Sequence variants of a minibinder against a 2-oxoglutarate dehydrogenase E1 component protein

The target is the 2-oxoglutarate dehydrogenase E1 component/KDG C-terminal domain-containing protein from Mucoromycota.

Target sequence, possibly a single domain of the protein: MGPGTSFQPVLGDSTIEDTSQVEKVVFVSGKFYYDLVKEREQRGMKDRMALVRIEELSPFPKNELKKEIEKYQQASEFVWCQEEPQNAGAYAFMSPRLNQLIPEGKVSFLVK

Starting sequence of the 92-residue minibinder: SLDPKGMRVFVDALLDEDNNLRVFLYVTDLDGNVHVYEIRIPDPQPGDIVHREGEWTIRSSGRVYDMRVRVDVEVSADGLIWVKVFYRIREQ

Structure prediction before any mutation:
Amino acid sequence: MGPGTSFQPVLGDSTIEDTSQVEKVVFVSGKFYYDLVKEREQRGMKDRMALVRIEELSPFPKNELKKEIEKYQQASEFVWCQEEPQNAGAYAFMSPRLNQLIPEGKVSFLVK
Amino acid sequence: SLDPKGMRVFVDALLDEDNNLRVFLYVTDLDGNVHVYEIRIPDPQPGDIVHREGEWTIRSSGRVYDMRVRVDVEVSADGLIWVKVFYRIREQ
């Protein structure tokens, strides 16, 4: 047990000052996060795009992801960001579970 | 996503080795059978805006359903591929 720390499987976006202004929520794992920070700046979407980091996929962090989704219920889009262009077992494991937490009939991805 | 008819839909998207964006819909019908549907967008390039549609018939439990799918793609200047998949299943 590490002194003074606790593991967080999902890290919310601490740069968001007003969650009601957020239009897109992007769930991202790994180093792809830094590409998304750059993309958000280039699009001028500070405070309109939240980047939620997933640090551990197994066990699936359902409750933590649900809390993040509830924080941004006014957002029009929830996006799963694939870490790799090829199908990875982690994404195939996560996608149906994440889709059950987001309004039906619409699924959004970010692929690199 | 939950289908209003109780069918389950799982959506996946990937970029294959030939740079084709492949969007898959895995539909588990009411009998538990899995149907696989694909929409393919070849070689997406920075700046592309692409729209694709698909329509299929699903037969399950003696009933007939239509599935309609739309895929909207936007590729950023840095090559990030933003994909939106809309689907709707309705009994005929």
């Amino acid at each position: 047990m590490g002194p003074g720390t606790s593991f967080q499987p999902v890290l919310g976006d601490s740069t968001i000052e007003d969650t009601s202004q957020v239009e897109k929520v992007v769930f991202v794992s790994g180093k792809f996060y830094y590409d998304l920070v750059k993309e958000r700046e280039q699009r001028g979407m500070k405070d309109r795009m939240a980047l939620v980091r997933i640090e551990e996929l197994s066990p699936f962090p359902k409750n933590e992801l649900k809390k993040e989704i509830e924080k941004y219920q006014q957002a029009s889009e929830f996006v799963w960001c694939q870490e790799e262009p090829q199908n990875a077992g982690a994404y195939a494991f996560m996608s149906p579970r994440l889709n059950q937490l987001i309004p039906e009939g619409k699924v959004s991805f970010l692929v690199k | 996503s939950l289908d209003p008819k109780g069918m389950r839909v799982f959506v996946d998207a990937l970029l294959d080795e030939d740079n084709n964006l492949r969007v898959f819909l895995y539909v588990t019908d009411l009998d538990g059978n899995v149907h696989v549907y694909e929409i393919r967008i070849p070689d997406p390039q920075p700046g592309d805006i692409v729209h694709r549609e698909g329509e299929w018939t699903i037969r399950s439990s003696g009933r007939v359903y239509d599935m309609r799918v739309r895929v909207d793609v936007e590729v950023s200047a840095d090559g990030l591929i933003w994909v939106k998949v809309f689907y709707r299943i309705r009994e005929q």

All structures and effects on binding described here are computed, and should be read as plausible estimates rather than measurements.

The first variant changes L to E at position 14, in strand 1 of the binder, and predicted affinity is essentially unchanged. The leucine rests against target N87, whereas the glutamate only grazes target Q82. Elsewhere, binder V11 and V85 lose backbone hydrogen bonds while binder F10 and W82 gain packing. The leucine's contact appears to contribute little, and the starting design remains the parent sequence.

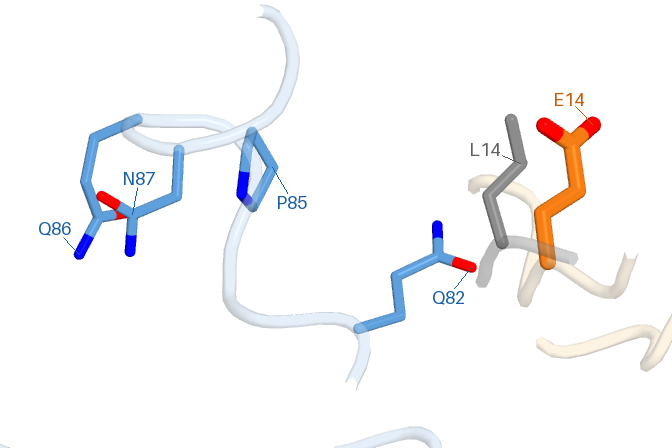
L to E at binder position 14, with the old side chain in gray, the new one in orange, and target Q82, P85, Q86 and N87 in blue. In every panel, a dashed line is a polar contact in that particular model; some don't hold up in repeat predictions, and the text doesn't count them.

Changing L to W at position 80, in strand 6, increases predicted affinity. The leucine lies among target F32, E39, L110 and K112, and the tryptophan keeps these neighbours while also reaching target L36 and C81. Its broad ring probably fills this largely nonpolar site between helix and strand more completely. Among other shifts, binder D12 gains a hydrogen bond to target Y91, and binder D78 one to target Q42. W80 is carried forward.

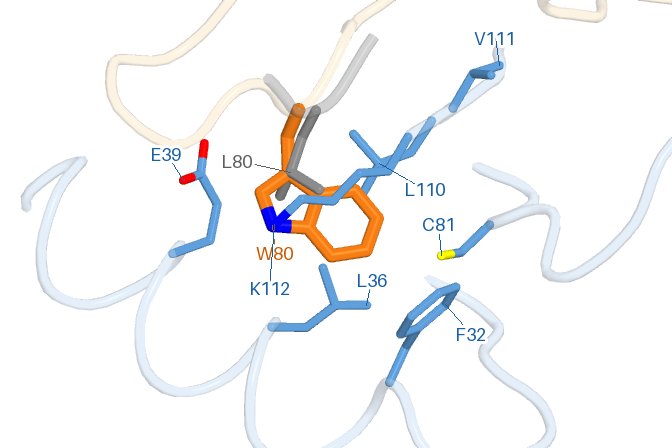
L to W at binder position 80, with target F32, L36, E39, C81, L110 and K112.

A change of V to P at position 11, in strand 1, is predicted to stabilize the complex. Both residues lie against target F109, so the contacts do not explain the gain. Proline restricts the backbone and may hold this stretch in a shape that suits the target. P11 joins the parent sequence.

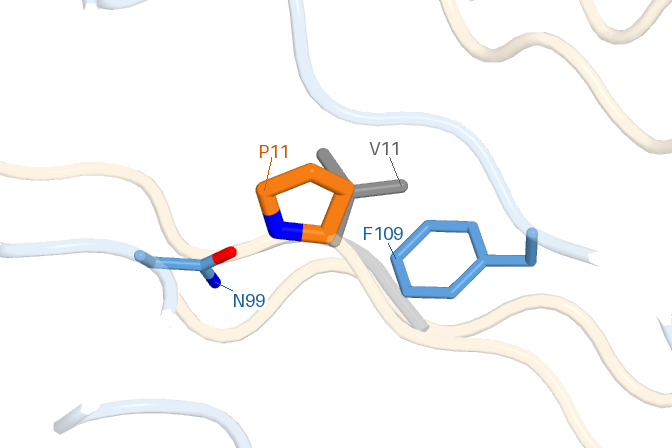
V to P at binder position 11, beside target N99 and F109.

The next variant combines F to Y at position 10 with I to L at position 81, and comes out level with the parent sequence in the prediction. Tyrosine meets target P96 and N99 just as phenylalanine does. Leucine preserves both the packing against target V111 and the hydrogen bond between the two backbones. These conservative changes reproduce the existing contacts, and neither is kept.

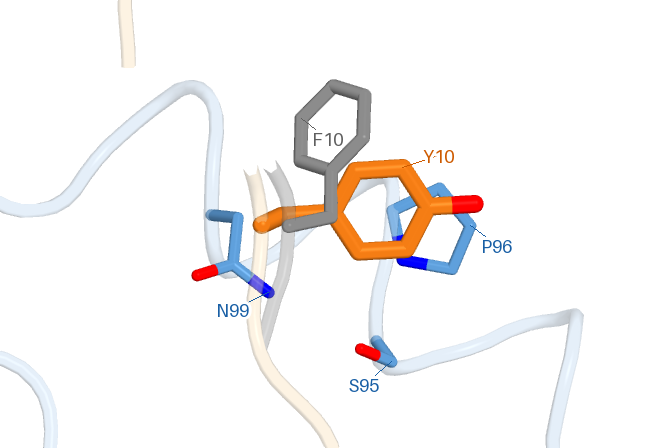
F to Y at binder position 10, with target S95, P96 and N99.

With L to F at position 15, predicted affinity decreases sharply. This strand 1 leucine only brushes target P85, V111 and K112, while phenylalanine settles against target E84 and V111. Binder D12 and K84 also gain contacts, so the loss has no obvious source in the contacts themselves. A rigid ring may be awkward to accommodate beside the target's glutamate. The parent sequence keeps L15.

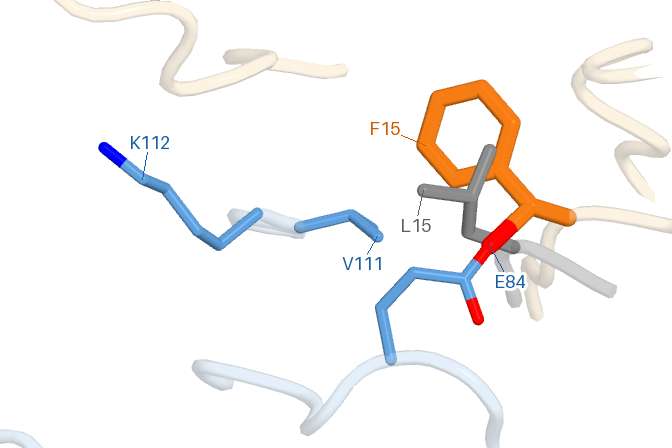
L to F at binder position 15, near target E84, V111 and K112.

Changing E to Y at position 74, in strand 5, makes no appreciable difference to predicted affinity. The glutamate forms a salt bridge with target R43, and the tyrosine instead lies against that arginine. Aromatic rings can interact favorably with a guanidinium group, so one interaction may compensate for the other. E74 stays.

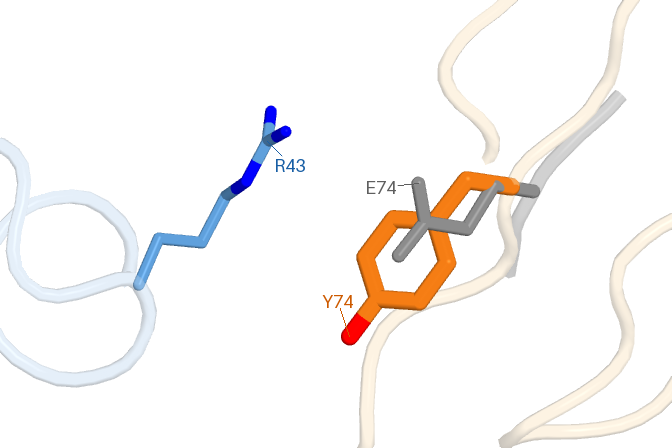
E to Y at binder position 74, beside target R43.

The variant with D to E at position 16 is predicted neither to stabilize nor to destabilize the complex. The aspartate has no persistent partner on the target, and the longer glutamate only just reaches target P85. This part of strand 1 seems too peripheral for an extra methylene group to matter, and the change is not retained.

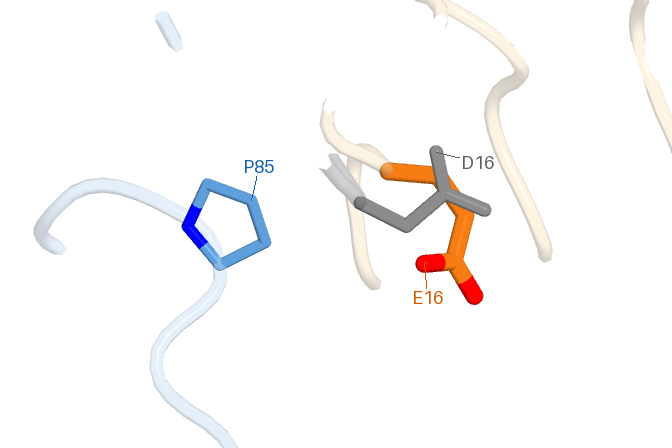
D to E at binder position 16, near target P85.

A change of I to W at position 81 comes out far behind in the prediction. Tryptophan retains the backbone hydrogen bond and the packing with target V111, but nearby binder D78 loses its salt bridge to target K38. Since leucine is tolerated here, the likely difficulty is bulk, with a large ring disturbing how strand 6 and the preceding loop sit on the target. I81 remains in place.

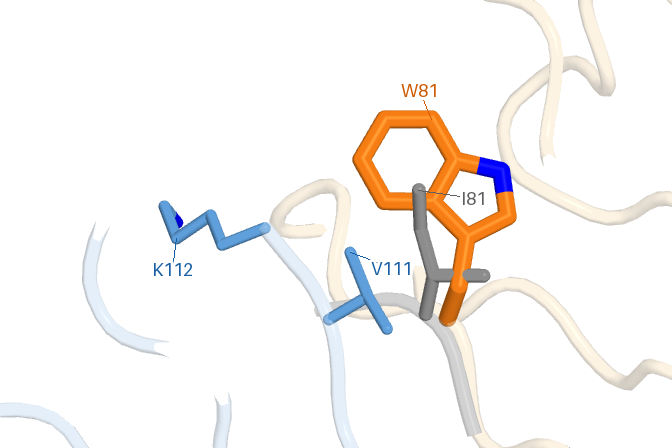
I to W at binder position 81, with target V111 and K112.

Predicted affinity decreases on changing P to I at position 11. Isoleucine still touches target F109 and even adds a backbone hydrogen bond to target N99. Both valine and isoleucine thus trail proline while sharing its packing partner, which suggests that proline's ring or backbone geometry is worth more than the added bond. The parent sequence retains P11.

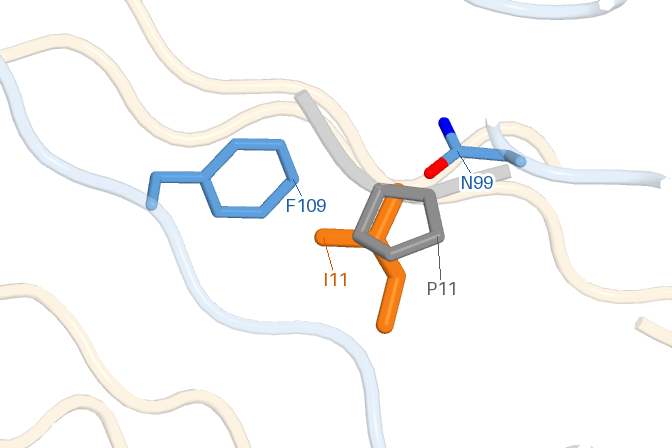
P to I at binder position 11, with target N99 and F109.

Changing K to D at position 84, in strand 6, is predicted to destabilize the complex strongly. The lysine lies along target E77 and forms a salt bridge with it, whereas aspartate places a negative charge beside that same carboxylate. The aspartate does contact target K106 and hydrogen bond to target S108, and binder V85 gains a backbone bond to target V107. These additions apparently cannot offset the exchange of attraction for repulsion, and the change is discarded.

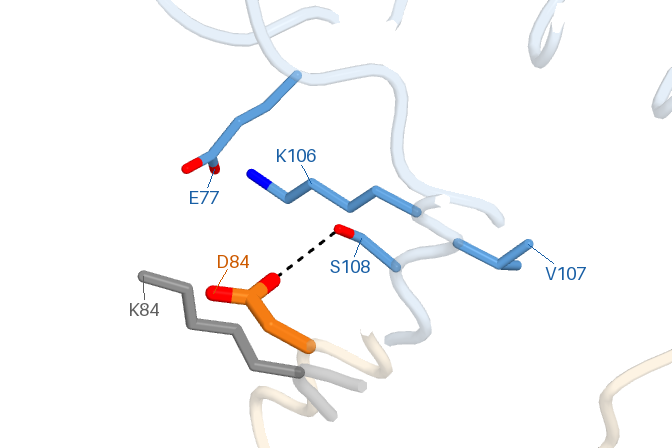
K to D at binder position 84, with target E77, K106, V107 and S108.

The variant with K to F at position 84 also falls far behind in the prediction. The phenylalanine cannot be placed reliably in the modelled complex, so its contacts are unknown. An uncharged ring cannot, however, replace the salt bridge to target E77, and the loss of that charge pair would fit both results at this position. K84 is kept.

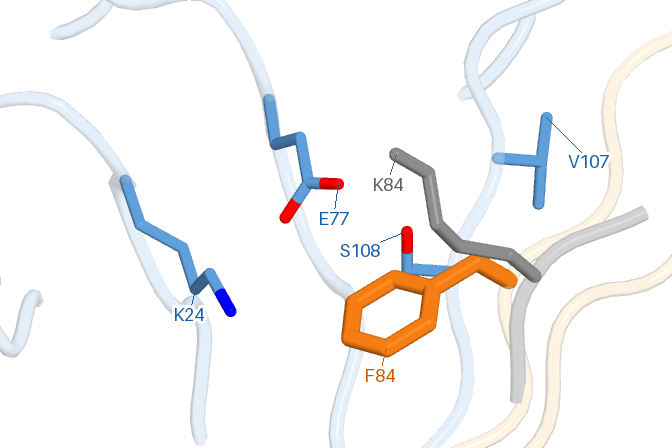
K to F at binder position 84, with target K24, E77, V107 and S108.

Pairing L to A at position 15 with V to W at position 83 greatly decreases predicted affinity. Alanine, like leucine, makes only glancing contact with the target. Tryptophan keeps the valine's backbone bond and packing with target F109, and adds packing and a hydrogen bond with target Q82. Meanwhile, binder A13 loses its packing against target F109, as binder K84 does against target E77. Crowding by the tryptophan is plausible, but its effect cannot be separated from that of the alanine. Neither change is adopted.

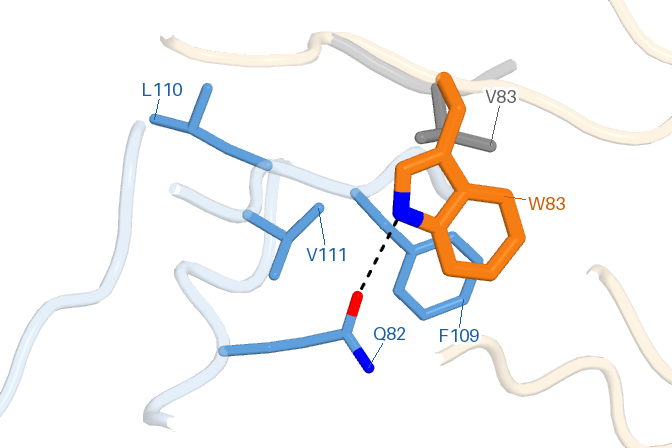
V to W at binder position 83, with target Q82, F109, L110 and V111.

With F to Q at position 10, predicted affinity stays about the same. Glutamine maintains the phenylalanine's contact with target P96 but gives up that with target N99. An aromatic ring therefore seems dispensable at this point of strand 1. The parent sequence is unchanged.

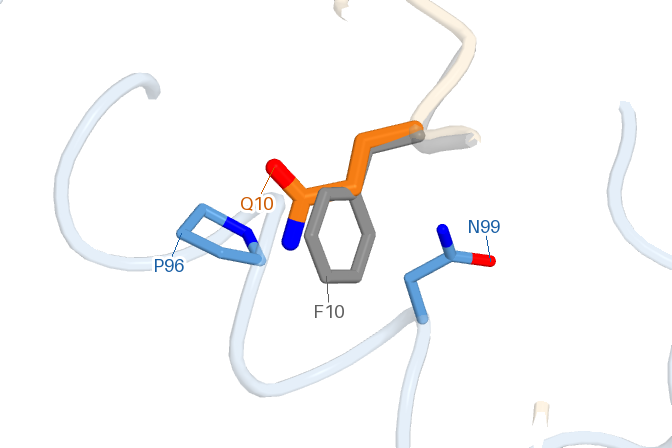
F to Q at binder position 10, beside target P96 and N99.

A variant carrying E to D at position 74, W to F at position 80 and I to Y at position 81 is predicted to destabilize the complex severely. Aspartate preserves the salt bridge with target R43. Phenylalanine loses the tryptophan's contacts with target F32 and C81 and picks up target D35. Tyrosine stays paired with target V111, but the salt bridge from binder D78 to target K38 disappears, as it does with tryptophan at position 81. That parallel suggests a cost of bulk at 81, although the other changes may contribute. None is carried forward.

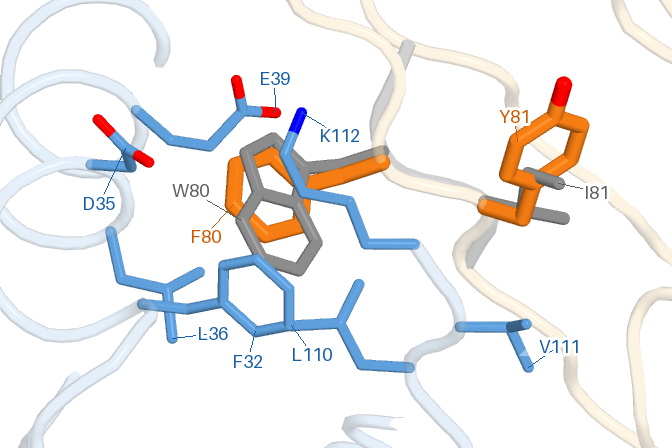
W to F at binder position 80 and I to Y at position 81, with target F32, D35, L36, E39, L110, V111 and K112.

Changing W to Q at position 80 causes a large decrease in predicted affinity. The modelled placement of the glutamine is too uncertain for contacts to be assigned. A smaller, flexible, polar side chain is presumably a poor substitute for a ring that covers target F32, L36 and L110, and the change is rejected.

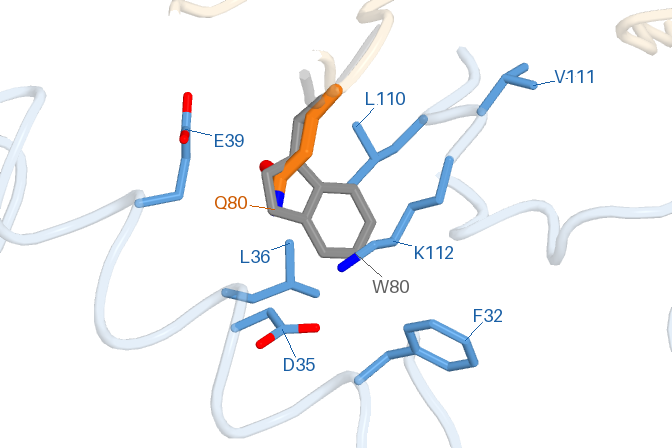
W to Q at binder position 80, with target F32, L36, E39, L110 and K112.

The combination of D to V at position 3 and D to L at position 78, both in binder loops, comes out ahead in the prediction. Each aspartate sits near a like charge, binder D3 near target E104 and binder D78 near target E39. Valine merely skims target E104. Leucine gives up the salt bridge to target K38 but lies against target K38, E39 and Q42, keeping the backbone hydrogen bond to target K112. Relief of repulsion and added packing on the helix probably outweigh the lost charge pair, though neither change can be credited alone. Both enter the parent sequence.

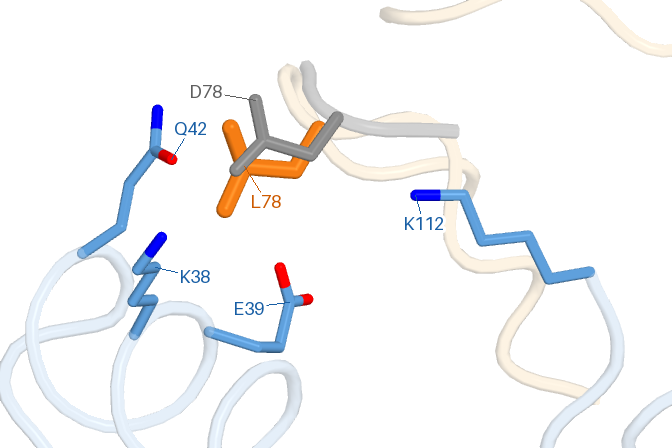
D to L at binder position 78, with target K38, E39, Q42 and K112.

Together, F to A at position 10, L to Y at position 78 and W to Y at position 80 increase predicted affinity. Alanine abandons the contacts with target S95, P96 and N99, consistent with the ring there being dispensable. Binder Y78 covers target K38, E39 and Q42 as leucine does, but without the backbone bond to target K112. Binder Y80 keeps target F32, E39, L110 and K112 while losing L36, C81 and V111. Among other shifts, binder W82 reaches target K24 and binder Y87 meets target G105. The contacts do not readily explain the gain, although tyrosine, a ring with a polar tip, may suit these partly charged surroundings. All three changes are kept, with their separate contributions unresolved.

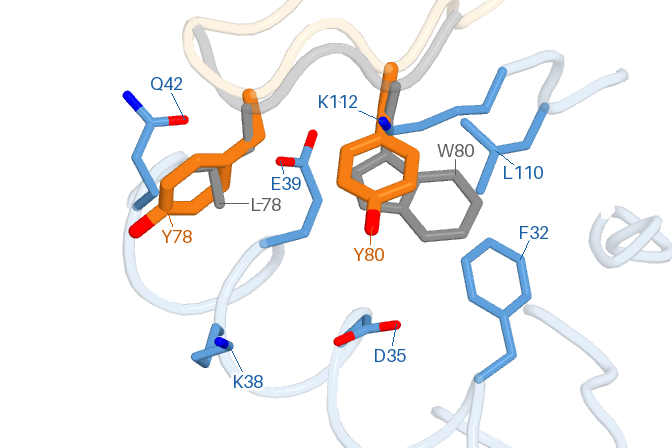
W to Y at binder position 80 and L to Y at position 78, with target F32, K38, E39, Q42, L110 and K112.

This variant is the best of the series and comes out far ahead of the starting design in the prediction. It differs from the start in carrying V3, A10, P11, Y78 and Y80.

Final sequence: SLVPKGMRVAPDALLDEDNNLRVFLYVTDLDGNVHVYEIRIPDPQPGDIVHREGEWTIRSSGRVYDMRVRVDVEVSAYGYIWVKVFYRIREQ

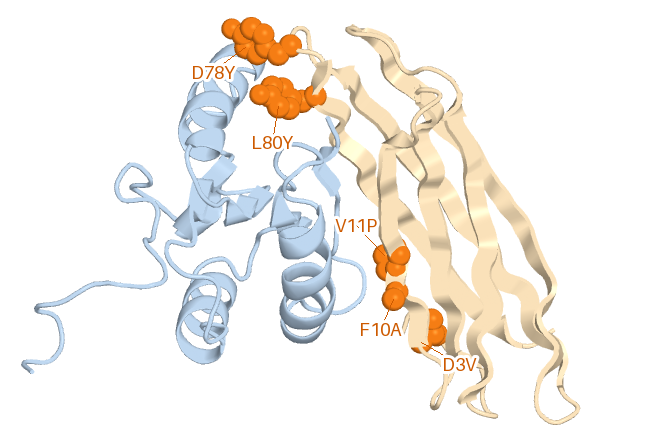
The whole final complex, with the target in pale blue, the binder in pale orange, and side chains that differ from the start as orange spheres.

The predictions favor a binder whose strand 6 pairs with a target strand, through backbone hydrogen bonds from binder I81 and V83 to target V111 and F109. Modest aliphatic side chains suit these two positions, and every variant with an aromatic ring at either falls far behind, though only tryptophan at 81 is tested alone. Binder position 80 favors a ring that reaches target F32 and L110, either tryptophan or, in the final combination, tyrosine. Position 84 favors a positive charge opposite target E77. Binder W82, never varied, lies against target V26, E39, R43, M49 and L110.

Around this core, the predictions favor proline at binder position 11 against target F109 and, on the evidence of combined changes, uncharged residues at positions 3 and 78, with leucine or tyrosine at 78 lying on the target helix. Binder positions 10, 14, 16 and 74 appear more permissive. The features to avoid are acidic side chains facing target E77 and probably in the loops near target E39 and E104, phenylalanine at binder position 15 or 84, glutamine at position 80, and added bulk where the strands pair.